Substitutions in a minibinder against a plasmid maintenance system killer

The target is the plasmid maintenance system killer protein from Bacillota.

Target sequence: MEVRYKTKKLKKICENFQLAQKEFGQDIAKKLFQRLNELKAAKSLYDISRLPATGFHKLEGSRKGQYAVYLVHPFRLVFKPITISENQTQDEIDLSKIVIIQIEEVIDYHGKEKR

Starting minibinder: MTKEEKEDAILYKKLNGLWMDTALAATASKDIKKLKIYISIFKGIIKIAKKKKKNQNILELLFAAEAAEKFTSKKLKKLEQ

All the structures and binding effects described here come from computation, and none has been measured.

With E60N, the binder's predicted association with the target seems to hold. E60, on the binder's third helix, lies against the target's F33 and N37 and forms a salt bridge with its K40. The shorter, neutral asparagine keeps the packing and gives up the salt bridge. Meanwhile the binder's Y12 gains a hydrogen bond to target N37, and a few other contacts come and go. The charge pair appears dispensable, but with no net gain, the starting design remains the parent sequence.

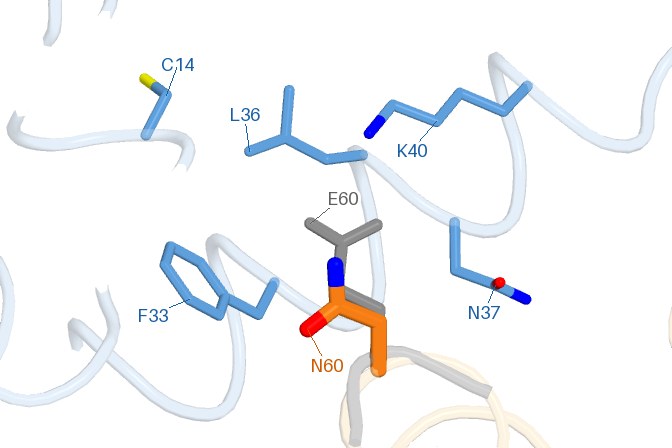
E60N beside target F33, N37 and K40, with the old side chain in gray, the new one in orange and the target's residues in blue. Each close-up shows one of several predicted models, with close polar atoms joined by dashes; a bond that most other predictions lack is treated as absent in the text.

The next mutant modeled is F63H+A67V, and it appears to impair binding severely. In the parent, F63 rests against the target's F17, K30 and F33, while A67, a turn further along, meets target Q34. Histidine is a more polar partner for that aromatic patch, and valine needs more room than alanine. The mutant has no reliable bound structure, and either substitution could be responsible.

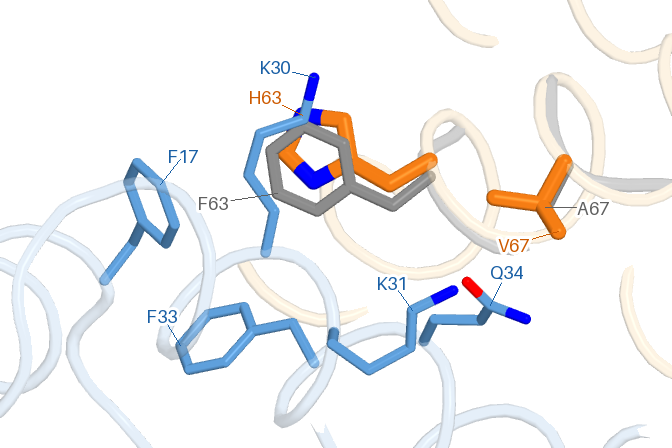
F63H+A67V laid onto the parent's pose, near target F17, K30, F33 and Q34.

In the Y12E+A64D mutant, the predicted interaction is greatly weakened. The binder's Y12 only grazes target N37 and K40, whereas A64 sits against target Q34 and N37. No convincing complex emerges. Forcing a charged aspartate into the space of a methyl group is a plausible cause, although this pair cannot separate that from the loss of the tyrosine.

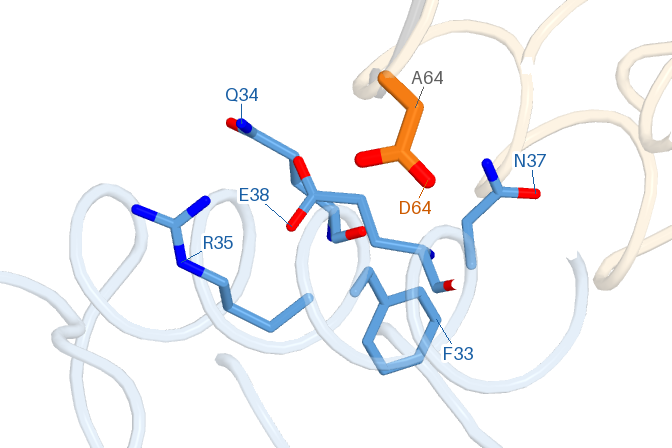
A64D laid onto the parent's pose, near target Q34, N37 and E38.

For L24Y, we'd expect binding to be much weaker than the parent's. L24, on the binder's first helix, packs against the target's R50 and L51. With tyrosine there, the binder no longer settles into a dependable position. Leucine is a good partner for another leucine and for the carbon stem of an arginine, and a long, rigid ring probably cannot fit the same space.

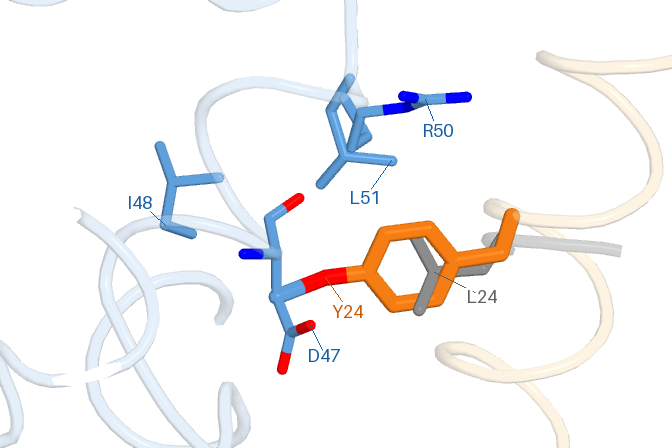
L24Y with target D47, I48, R50 and L51.

As for E60V, it is predicted to bind the target more loosely. Valine still touches target F33 but loses both N37 and the salt bridge to K40. On the binder's first helix, N16 loses its hydrogen bond to target N37, and N16 and W19 both let go of target A41, despite new contacts from Y12 and T27. Since asparagine manages without the salt bridge, the likelier problem is a branched, nonpolar side chain in a partly polar site.

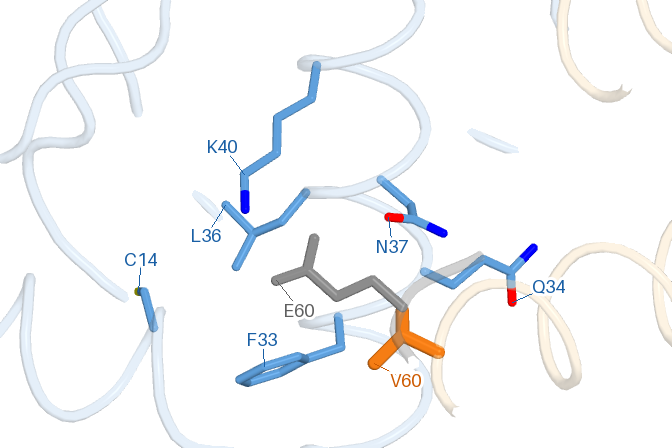
E60V with target F33, N37 and K40.

Introducing D21I+L24M is expected to lower binding sharply. The binder's D21 has no lasting contact with the target, so the direct change at the interface is at position 24, where a flexible methionine replaces the leucine against target R50 and L51. The mutant's placement is uncertain. Methionine may fill the site poorly, but trading a charge for a greasy isoleucine could also disturb the binder.

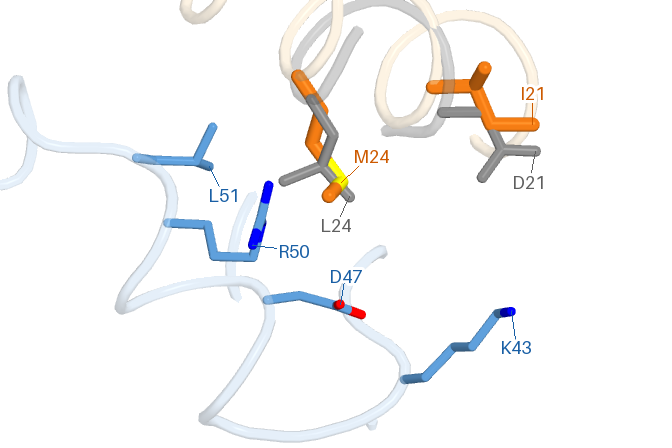
D21I+L24M near target K43, D47, R50 and L51.

With L24Q+L61F, the modeled association seems to deteriorate badly. Glutamine brings a polar amide to the spot beside target L51, and phenylalanine adds bulk where the binder's L61 meets target N37. Either could upset the fit, and there is no trustworthy structure to tell them apart.

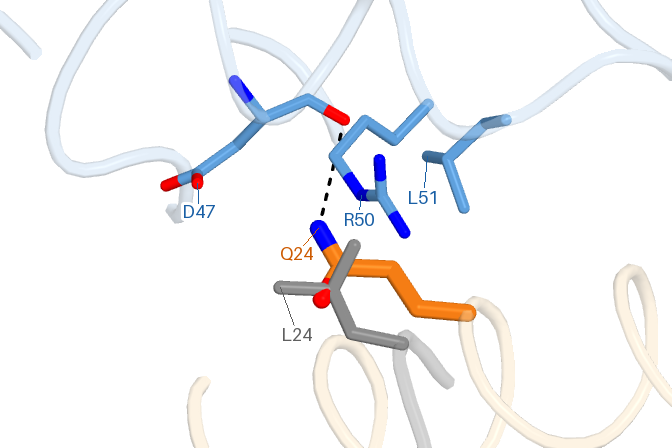
L24Q with target D47, R50 and L51.

Modeled next is L59Q, which appears to impair binding. The binder's L59 lies against two target rings, F17 and F33, and glutamine only brushes them. A new contact between binder T27 and target P52 does not make up the difference. The rings seem to favor a hydrocarbon neighbor over an amide.

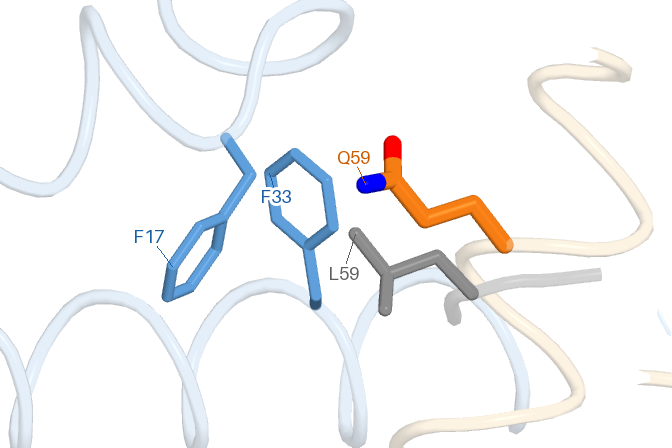
L59Q with target F17 and F33.

In the L59K+A67S mutant, the computed interaction is far weaker, and no credible complex forms. Lysine puts a charge beside target F17 and F33, while serine adds a hydroxyl next to target Q34. The result fits the idea that position 59 should stay nonpolar, though the serine may contribute.

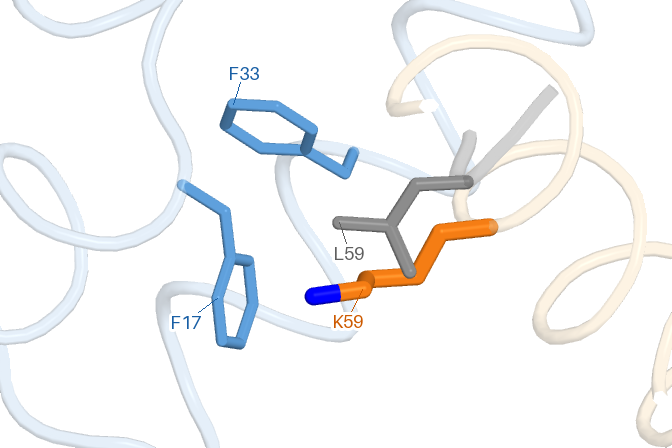
L59K with target F17 and F33.

For L24M+L61I, we'd expect binding to fall well short of the parent's. Both substitutions look conservative, keeping hydrophobic side chains against target R50 and L51 and against target N37, yet the binder finds no well-defined position. Methionine at 24 has now accompanied a large loss with different partners, which suggests that shape matters there. It has not been tried alone, however, and isoleucine is less comfortable in a helix than leucine.

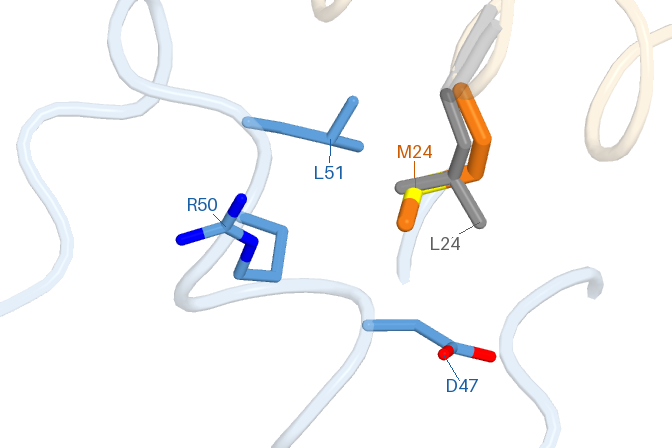
L24M with target D47, R50 and L51.

Turning to A23L, this mutant is predicted to bind more loosely. The binder's A23 scarcely reaches target L51, and leucine closes the gap to pack against it. The contacts do not explain the loss, but they do show that an added hydrophobic contact need not improve a design.

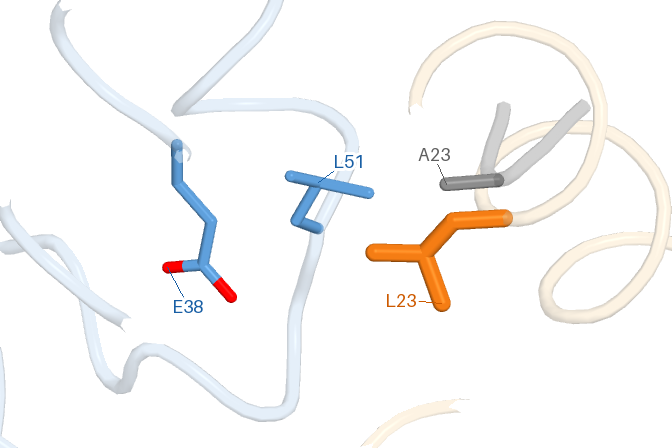
A23L with target E38 and L51.

Introducing L24K+N57F should, by prediction, reduce binding greatly. Lysine replaces the leucine with a positive charge near the target's own positive R50, and phenylalanine replaces a binder asparagine at the fringe of target K40. Repulsion and lost packing at 24 are reasonable suspects, but the bound structure is unreliable and neither substitution is isolated. The parent sequence is still the starting design.

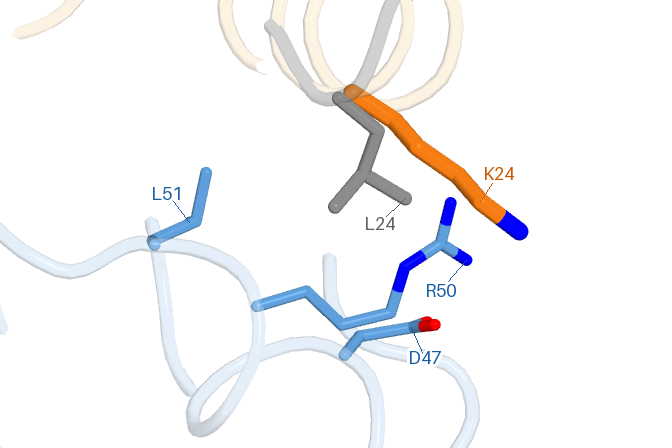
L24K laid onto the parent's pose, near target D47, R50 and L51.

With A68Y, the predicted association seems to improve greatly. A68, on the binder's third helix, makes no consistent contact with the target. Tyrosine reaches far enough to brush the target's Q34, E38, L51 and A53, a mixed surface that could suit a ring tipped with a hydroxyl. Such light contacts explain only part of so large a gain. Binder T27 also meets target P52, but it does that in weaker mutants too. A68Y is carried forward as the new parent sequence.

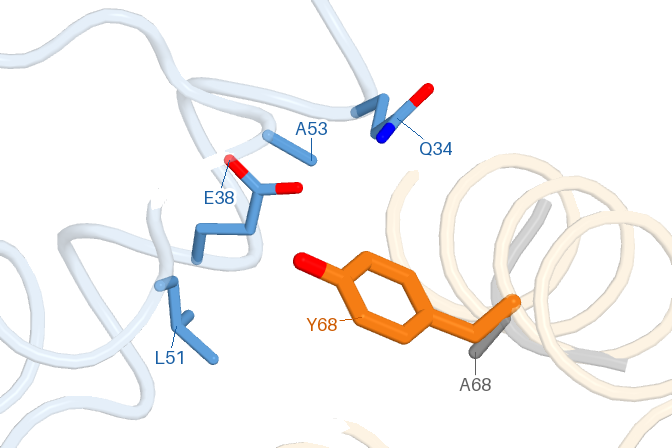
A68Y with target Q34, E38, L51 and A53.

On this new parent, W19F+E60Q is modeled, and it appears to enhance binding. The smaller ring at 19 keeps target E38 and gives up A41. Glutamine at 60 still packs against target F33 and N37, exchanges the salt bridge to K40 for a hydrogen bond, and adds another to the backbone of target C14. Elsewhere, binder L24 picks up target D47, and binder Q56 meets target N16 and hydrogen-bonds to the backbone of target F17.

Glutamine has glutamate's reach, which asparagine lacks, and it can donate hydrogen bonds as well as accept them. That may be the advantage, although the credit belongs to the pair. Both substitutions join A68Y in the parent sequence.

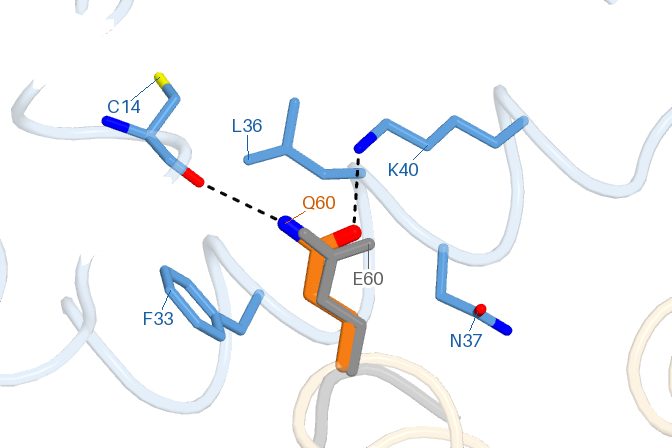
E60Q with target C14, F33, N37 and K40.

In the L24S+A64S mutant, the predicted interaction is weakened. Serine at 64 hydrogen-bonds to target N37 and to the backbone of target Q34. Serine at 24, however, loses target D47 and R50 and hardly touches L51, and the binder's F19, T27 and L61 also lose contacts. The new hydrogen bonds apparently cannot pay for the lost packing, though the effect of each serine alone is unknown.

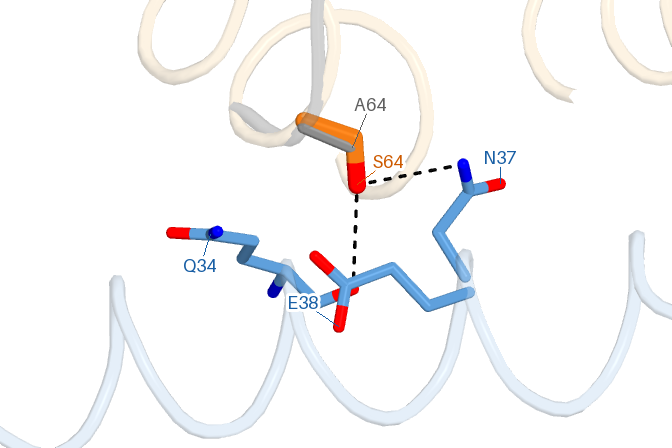
A64S with target Q34, N37 and E38.

For A64D alone, we'd expect much weaker binding than the parent's. The alanine fits closely against target Q34 and N37, and with aspartate no stable placement is found. A larger, charged group probably crowds the target's helix and is costly to shield from water. This also suggests that A64D could account for the earlier Y12E+A64D result.

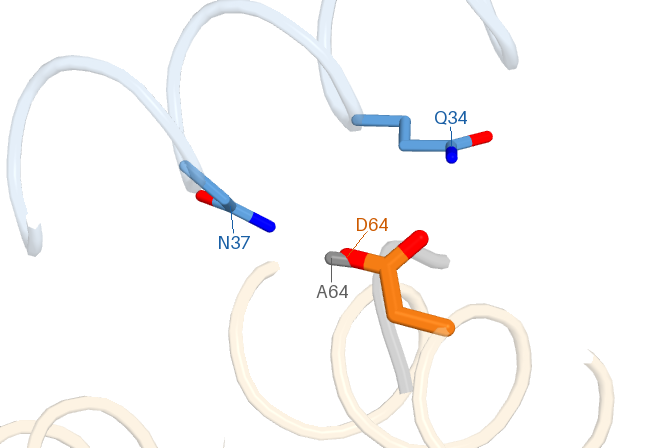
A64D with target Q34 and N37.

As for M20F+A64Y, it is predicted to bind far more loosely. The binder's M20 nestles among target E38, A41, A42 and L51, where a flexible chain can adapt in ways a ring cannot. Tyrosine at 64 puts another large ring where only a methyl group sat against target Q34 and N37. Crowding at either site could explain why no clear complex results.

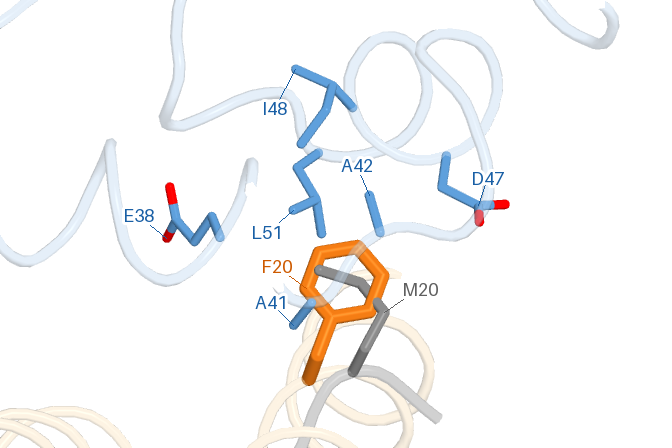
M20F with target E38, A41, A42 and L51.

Introducing T27K is expected to leave binding about intact. Lysine rests on target P52 as the threonine does, presumably through its carbon stem. The binder's Y68 and F71 also gain P52, and its Q60 gains target L36, while its F19 loses target E38. These shifts bring no clear benefit, so T27 stays.

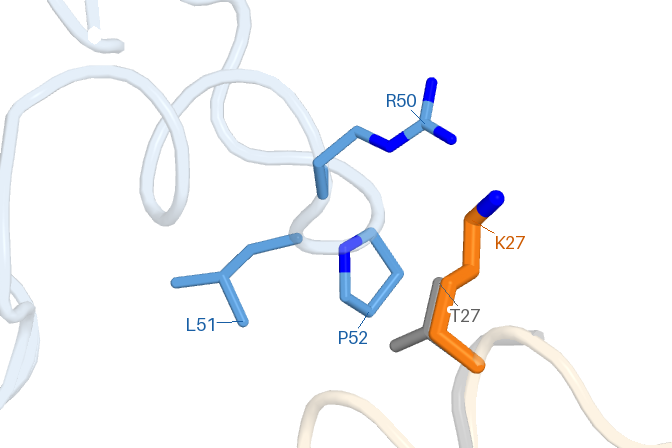
T27K with target R50, L51 and P52.

The best design overall is W19F+E60Q+A68Y, with a confidently modeled interface and predicted binding far better than the starting design's. In this complex, Y68 packs against target E38 and L51 and hydrogen-bonds to E38, and the binder's N57 hydrogen-bonds to target K40.

Final minibinder: MTKEEKEDAILYKKLNGLFMDTALAATASKDIKKLKIYISIFKGIIKIAKKKKKNQNILQLLFAAEAYEKFTSKKLKKLEQ

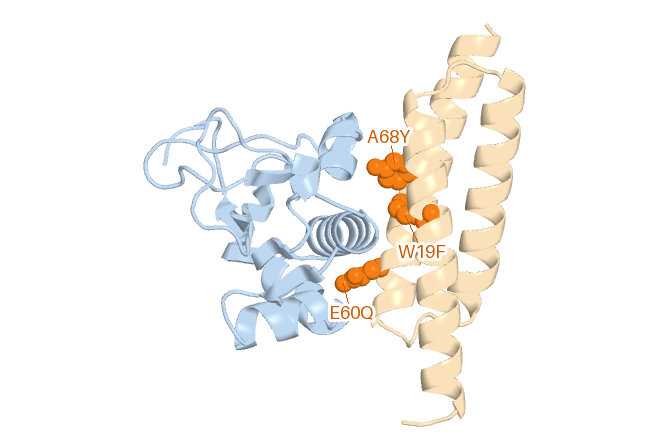
The whole final complex, with the target in pale blue, the binder in pale orange and the side chains that differ from the start as orange spheres.

The predictions favor a binder that covers two hydrophobic areas of this target and hydrogen-bonds to the polar residues between them. The target's F17 and F33 are served by the binder's L59 and F63, and the area around target L51 by M20 and L24. Leucine is the preferred choice at 24, where every mutant carrying a replacement fares worse, although only tyrosine is tried alone. Between these areas, the binder's N16, N57 and Q60 supply amides for target N37, K40 and the C14 backbone, with Q60 favored in combination with F19. The clearest single gain is tyrosine at 68, reaching toward target E38 and L51.

The predictions also favor keeping alanine at 64, close against target Q34 and N37, and give no reason to change L61 or A67. They argue against aspartate or bulk at 64, polar side chains at 59, valine at 60 and leucine at 23. Position 27, by target P52, accepts either threonine or lysine.